# A nanobody interface with a Cytophagales antitoxin-domain protein

The target is the antitoxin Xre/MbcA/ParS-like toxin-binding domain-containing protein from Cytophagales.

Target sequence: MNSYLYKLVVNQQHQANQLTMQVSIPQIMTALGGDSVVKRRVETTFDLIDLVNEGLPMQSVKFLQDNLGFSNRLMSHLLAISESTYQRRIRAKSSLTKDETEKVISLSELYAKGIDILGSPEKFHYWLDSPNYALGNRKPIDLLNSTVGRQEAMEILFRIQYGIYS

Starting nanobody (VHH) sequence: EVQLLESGGGEVQPGGSLRLSCAASGFTVSSAVVSWYRQAPGKQREWVSVILPGGAEFYAESVKGRFTISRDNAKNTLYLQMSSLRAEDTAVYYCAKRSVDESDTYSYWGQGTLVTVKP

Modelled complex:
Amino acid sequence: MNSYLYKLVVNQQHQANQLTMQVSIPQIMTALGGDSVVKRRVETTFDLIDLVNEGLPMQSVKFLQDNLGFSNRLMSHLLAISESTYQRRIRAKSSLTKDETEKVISLSELYAKGIDILGSPEKFHYWLDSPNYALGNRKPIDLLNSTVGRQEAMEILFRIQYGIYS
Amino acid sequence: EVQLLESGGGEVQPGGSLRLSCAASGFTVSSAVVSWYRQAPGKQREWVSVILPGGAEFYAESVKGRFTISRDNAKNTLYLQMSSLRAEDTAVYYCAKRSVDESDTYSYWGQGTLVTVKP
Repeated sequence: MNSYLYKLVVNQQHQANQLTMQVSIPQIMTALGGDSVVKRRVETTFDLIDLVNEGLPMQSVKFLQDNLGFSNRLMSHLLAISESTYQRRIRAKSSLTKDETEKVISLSELYAKGIDILGSPEKFHYWLDSPNYALGNRKPIDLLNSTVGRQEAMEILFRIQYGIYS
Repeated sequence: EVQLLESGGGEVQPGGSLRLSCAASGFTVSSAVVSWYRQAPGKQREWVSVILPGGAEFYAESVKGRFTISRDNAKNTLYLQMSSLRAEDTAVYYCAKRSVDESDTYSYWGQGTLVTVKP
């Protein structure tokens, strides 16, 4: 089989597997603190849509922050709010806006997939902080503040999973 | 101030067991990413194990099945139970707290505790 044709076949299987191997809703919810933090049952995509419309509690953001080991400055930057606003919302136990909730869910997907594909939190954090040739020698962590950037980071992880790229 | 203090190192025969402790202050162990690392003489420091806030445990391949990480939240202390020790496990063992700020990554480190597995 020609090397090019083999890569095309692997890419087609990759897309099909992506539909069946998406980050599961249980993995997302575990990354957000599970039942102890999110007090509604989230089992289906429609439940997740409802959660986005309601807004996540700030405790879910704090739990994700703690699992990532990210500072308040970094988390607030990723949510596109000031550090003082972030801290105030934590103290007030506020709910996130819809846009903020979507960012947090996207980060939780990346975290869960990164741990799963790379095998450990240590390997995930090393990868986040390492310049990556496919990103023009940018670090994946520097891309997390935008939807496009998080999507690019996720694409790299997907390629690593199927042995196409690191 | 974040401080980490390792203890429990010592000399042990091959196949033996030791339990390392990491007493933490300045932060809550159950809300942080706190890992065990080790550094053998003349080698680079290597990651050994981590327990996440949610309780998930991860291990380097070289120690899986032999080492168990745990924590006691009441004592704010992290543990590493080491069993079936081998000569290649001889190292200074450190615990470390992950702290990431934007494009910079850093960890707080303890002073280390020496584990020597006698030949």

All structures and binding effects described here are predicted by computation, and none is measured.

## CDR3 and its neighbouring loops

The first design, S31K/R98T/T105R (numbered sequentially along the chain), ranks far worse than the starting nanobody, its parent sequence. In the parent's CDR3, Arg98 rests against target His125 and Thr105 hydrogen-bonds to target Asp129, while Ser31 of CDR1 only grazes target Asp66. The swaps shorten one contacting side chain and replace two small ones with long cations. The variant cannot be placed reliably on the target, and no single swap can be blamed.

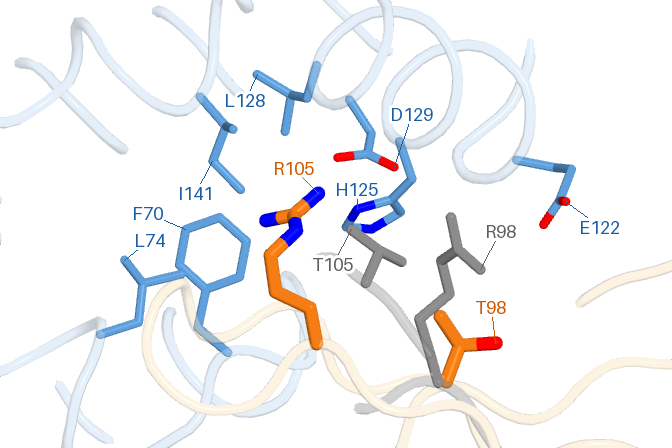
R98T and T105R overlaid on the parent's pose, with old side chains in gray, new ones in orange and target residues, including His125 and Asp129, in blue. The close-ups each come from a single predicted structure, whose polar contacts are dashed; the text follows the consensus of the predictions, so the two can differ.

With P53G in CDR2, computed binding is essentially unchanged. Binder Pro53 lies against target Asp66 and Asn67, whereas glycine makes a backbone hydrogen bond to Asn67. That bond may offset the lost contact and rigidity of the ring. The parent sequence keeps proline.

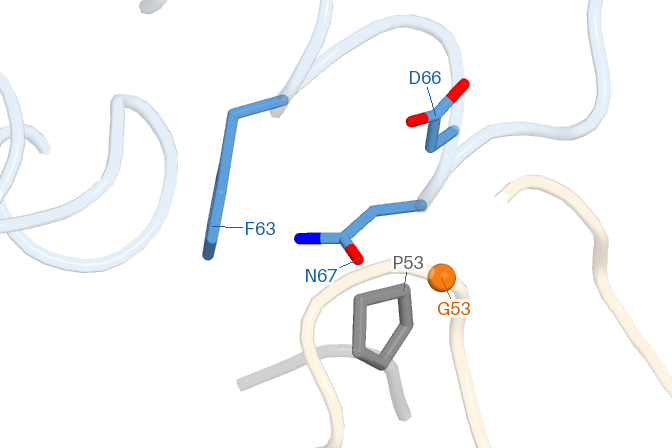
P53G beside target Phe63, Asp66 and Asn67.

F58N/R98S/E102N is expected to reduce affinity sharply. In the parent, Phe58 of CDR2 covers target Ile115, Ser120 and Pro121, while binder Arg98 and Glu102 meet target His125 and Arg73, respectively. No dependable binding mode emerges for the variant. The smaller polar replacements may leave too much of this surface uncovered, though their effects cannot be separated.

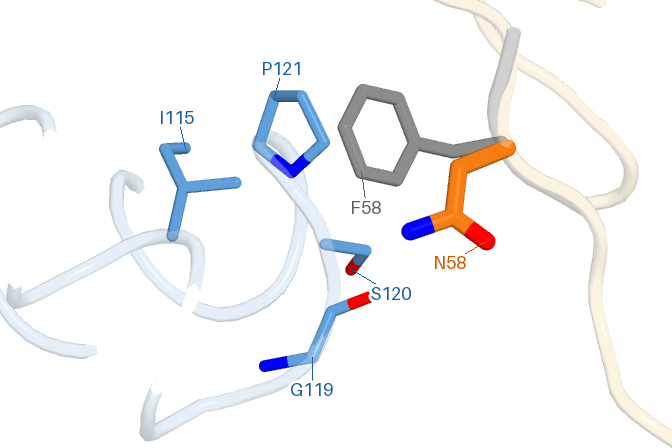
F58N overlaid on the parent's pose near target Ile115, Ser120 and Pro121.

R98Y alone also ranks far lower. It exchanges the flexible cation beside target His125 for a rigid aromatic ring, and the modelled complex becomes uncertain. Tyrosine is chemically a reasonable partner for histidine, so the contacts do not explain the drop in this sequence background.

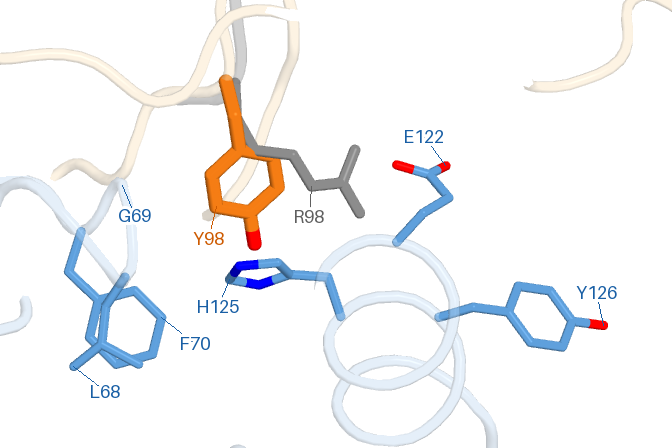
R98Y overlaid on the parent's pose near target Glu122, His125 and Tyr126.

Computed binding goes down steeply with S31R/R98N/D101L. The parent's Asp101 hydrogen-bonds to target Ser71 and forms a salt bridge with target Arg73, neither of which a leucine side chain can do. The design also alters the binder residues facing target Asp66 and His125, however, and without a trustworthy structure the cause stays open.

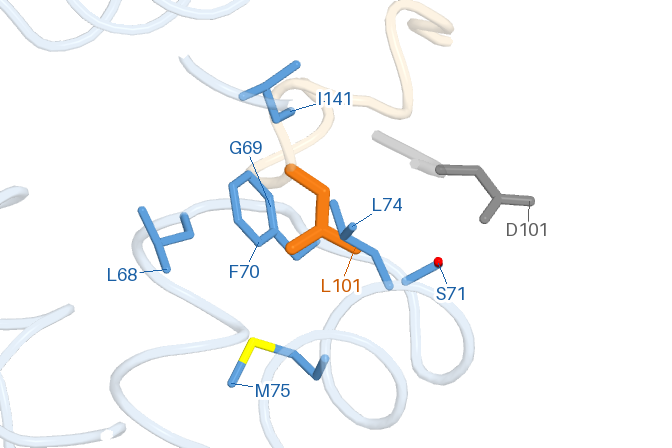
D101L overlaid on the parent's pose near target Phe70, Ser71 and Leu74.

## The middle of CDR3 and the target loop

V100N ranks far worse than the parent sequence. Binder Val100 pairs its backbone with those of target Gly69 and Ser71, and nestles against Gly69, Phe70 and Leu74. The variant has no well-defined position on the target. A likely reason is that burying a polar amide in this largely nonpolar site is costly and unsettles the backbone pairing.

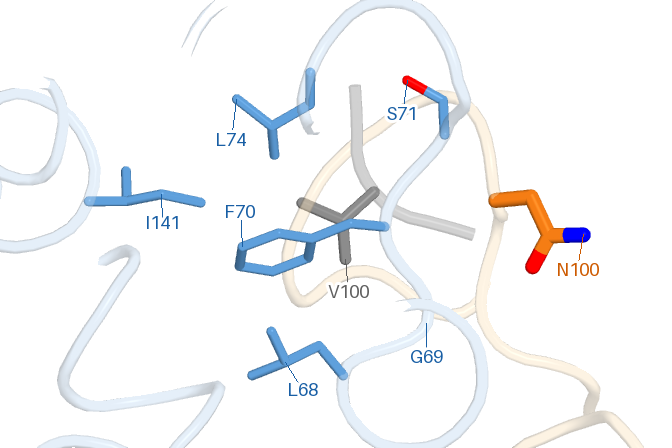
V100N overlaid on the parent's pose among target Gly69, Phe70, Ser71 and Leu74.

At the next position, D101Q ranks about level with the parent and is not retained. Binder Asp101 has a hydrogen bond to target Ser71 and a salt bridge to target Arg73, whereas glutamine merely brushes Ser71. These polar interactions seem to add little net benefit, perhaps because water competes well for the same groups.

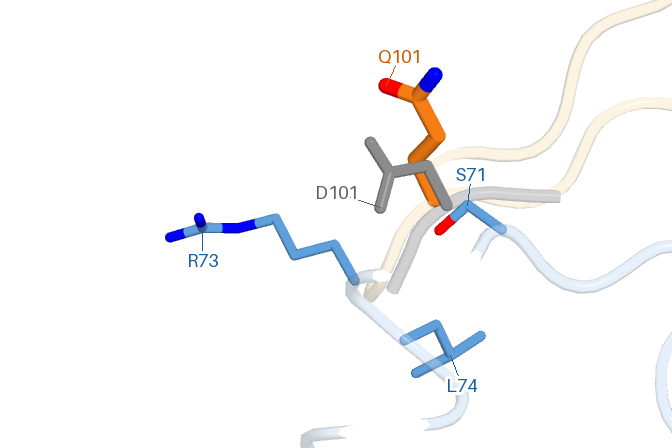
D101Q beside target Ser71, Arg73 and Leu74.

A large reduction in affinity is expected for D101K/E102K/S103G. Both of the parent's acidic residues touch target Arg73, and its Ser103 hydrogen-bonds to target Asp142. Two lysines could repel that arginine, and glycine removes a hydroxyl while loosening the loop. Both ideas remain inferences, since the variant yields no reliable complex.

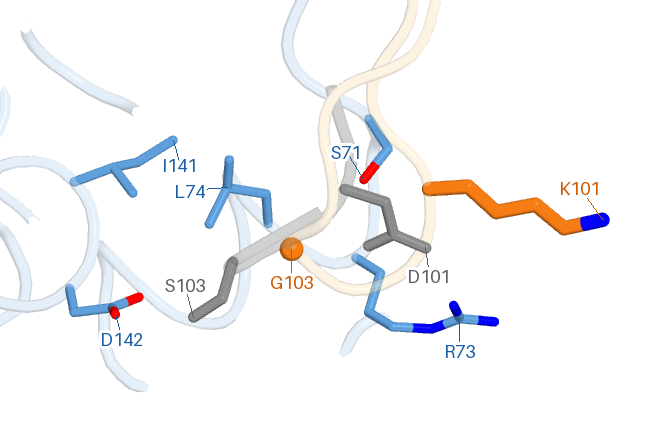
S103G and D101K overlaid on the parent's pose near target Ser71, Arg73 and Asp142.

## CDR2 around target Pro121

V50P sends computed binding far down. Binder Val50 makes a nonpolar contact with target Pro121, and the variant finds no convincing placement. Proline lacks a backbone amide hydrogen and fits poorly in most β-strands, so it may distort the strand leading into the CDR2 loop.

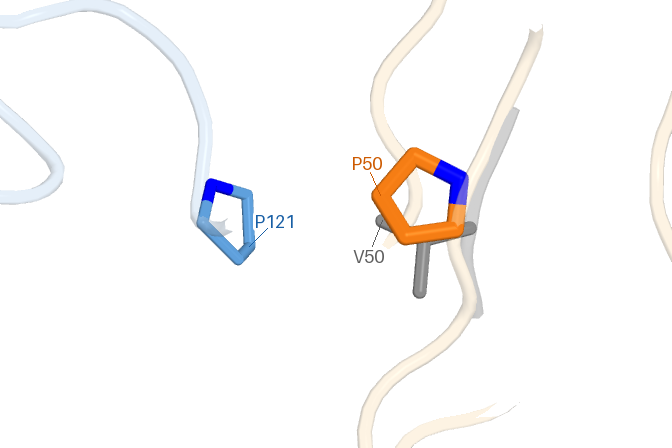
V50P overlaid on the parent's pose next to target Pro121.

F58Y ranks better and becomes the parent sequence. Binder Phe58 contacts target Ile115, Ser120 and Pro121, and tyrosine keeps the ring against the two nonpolar residues, Ile115 and Pro121. Its hydroxyl may suit a partly exposed edge, but no new hydrogen bond to the target appears, and the contacts alone do not account for the gain.

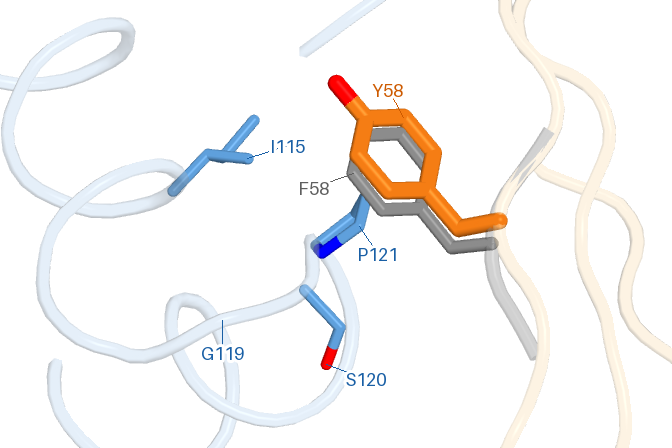
F58Y beside target Ile115, Ser120 and Pro121.

## The target His125 helix and the interface rim

R98Y, now made alongside Tyr58, is expected to enhance affinity and is carried forward. Binder Tyr98 lies against target His125 as arginine does, and binder Thr105 now presses on target Asp129, recovering a hydrogen bond seen in the starting complex. The ring may help seat CDR3 along this helix. The same swap ranks far lower alongside Phe58, so its effect appears to depend on context, although the contacts do not show why.

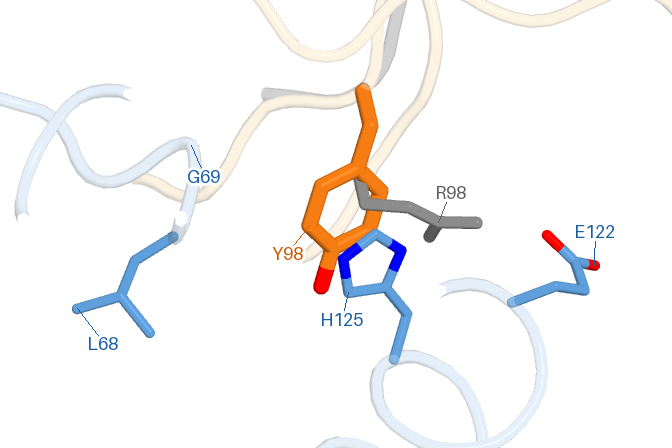
R98Y near target Gly69, Glu122 and His125.

S31K/V100I/T105I ranks far lower than this new parent, and its binding geometry is unresolved. Isoleucine at binder position 105 cannot reproduce threonine's side-chain hydrogen bond to target Asp129, and the extra carbon at position 100 may crowd target Phe70 and Leu74. The lysine replaces a serine that scarcely reaches target Asp66. Any of the three could contribute.

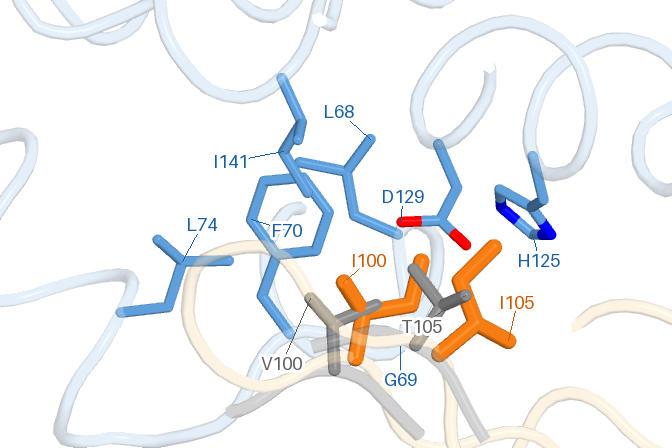
V100I and T105I with target Phe70, Leu74, His125 and Asp129.

For L52K/Y98N/S103K, computed binding again goes down heavily. In the parent, Leu52 of CDR2 touches target Pro121, Tyr98 meets target His125, and Ser103 hydrogen-bonds to target Asp142. The variant cannot be positioned with confidence. Placing a charge at a nonpolar contact and removing the aromatic ring are plausible costs, but neither is isolated here.

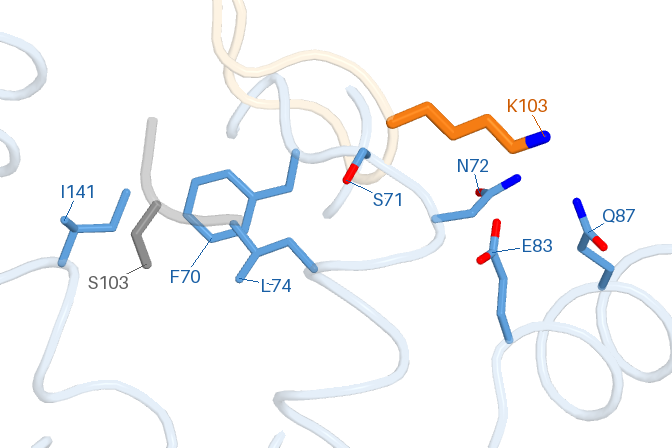
S103K overlaid on the parent's pose, with target Ser71, Asn72, Leu74 and Ile141.

G54S/E102L/S107Y ranks higher, and all three swaps enter the parent sequence. In CDR2, Gly54 hardly reaches target Phe63 and Asn67, whereas Ser54 sits against Phe63 and hydrogen-bonds to Asn67 through both backbone and side chain. Binder Leu102 gives up glutamate's salt bridge to target Arg73 but stays against that residue and extends to target His77, both of which offer flat surfaces to a nonpolar group.

Binder Tyr107 skims target Glu122 and His125, where serine has no lasting contact, and the hydrogen bond from binder Ser103 to target Asp142 is lost. The added contacts presumably outweigh the losses, but the credit belongs to the swaps jointly.

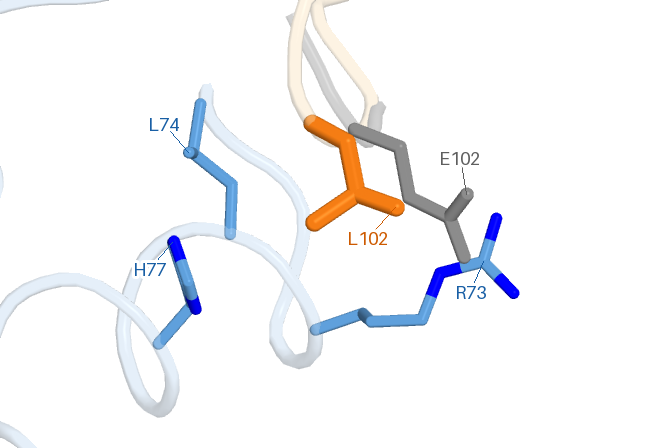
E102L beside target Arg73, Leu74 and His77.

Y107R leaves the ranking about the same, so tyrosine stays. Binder Arg107 forms a salt bridge with target Glu122 in place of tyrosine's glancing contacts with Glu122 and His125. The attraction may only just repay the cost of desolvating and ordering a long, charged side chain.

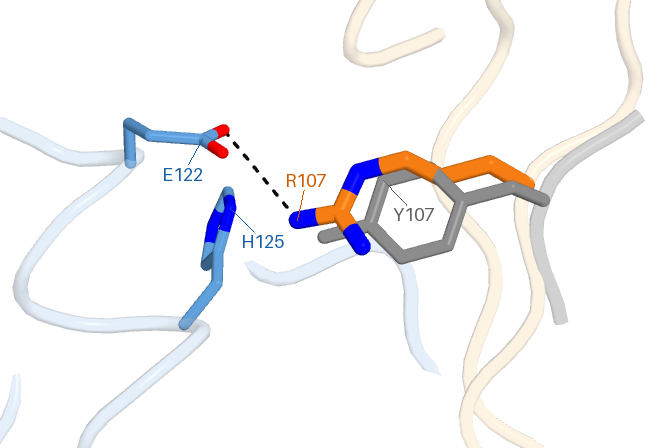
Y107R beside target Glu122 and His125.

## The interface as a whole

The best design overall carries G54S/F58Y/R98Y/E102L/S107Y. It ranks far better than the starting nanobody, and its interface is predicted with confidence.

Final sequence: EVQLLESGGGEVQPGGSLRLSCAASGFTVSSAVVSWYRQAPGKQREWVSVILPSGAEYYAESVKGRFTISRDNAKNTLYLQMSSLRAEDTAVYYCAKYSVDLSDTYYYWGQGTLVTVKP

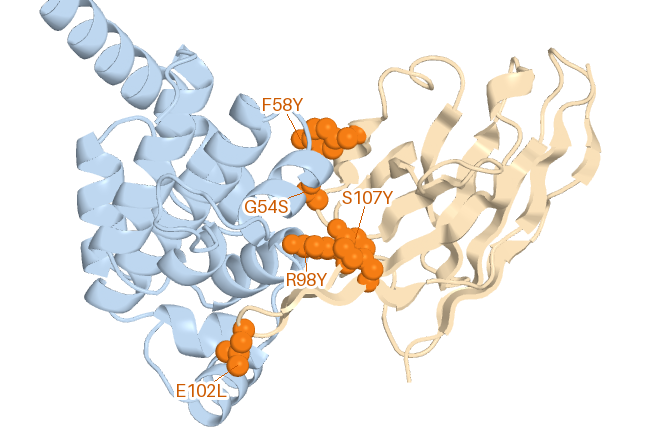
The whole final complex, with the target in pale blue, the binder in pale orange and side chains that differ from the start as orange spheres.

The predictions favor a binder that covers target Pro121 and its surroundings with nonpolar and aromatic side chains: Val50, Leu52 and Tyr58, with tyrosine preferred over phenylalanine. Framework Tyr37 and Trp47 meet target Glu122, and CDR1 Val33 meets target Asn67, though these three are never varied. In CDR3, the favored arrangement has a compact, nonpolar Val100 pairing its backbone with target Gly69 and Ser71, Tyr98 against target His125 when Tyr58 is also present, and Thr105 hydrogen-bonding to target Asp129. A small hydrogen-bonding Ser54, a nonpolar Leu102 and Tyr107 are favored as a set.

Individual salt bridges appear to matter less, since removing one at binder position 101 or adding one at 107 leaves computed binding about the same. The predictions argue against proline at binder position 50 and asparagine at 100. More tentatively, because the evidence comes only from combined swaps, they also disfavor small polar residues at 98, loss of the hydroxyl at 105, and lysines facing target Arg73.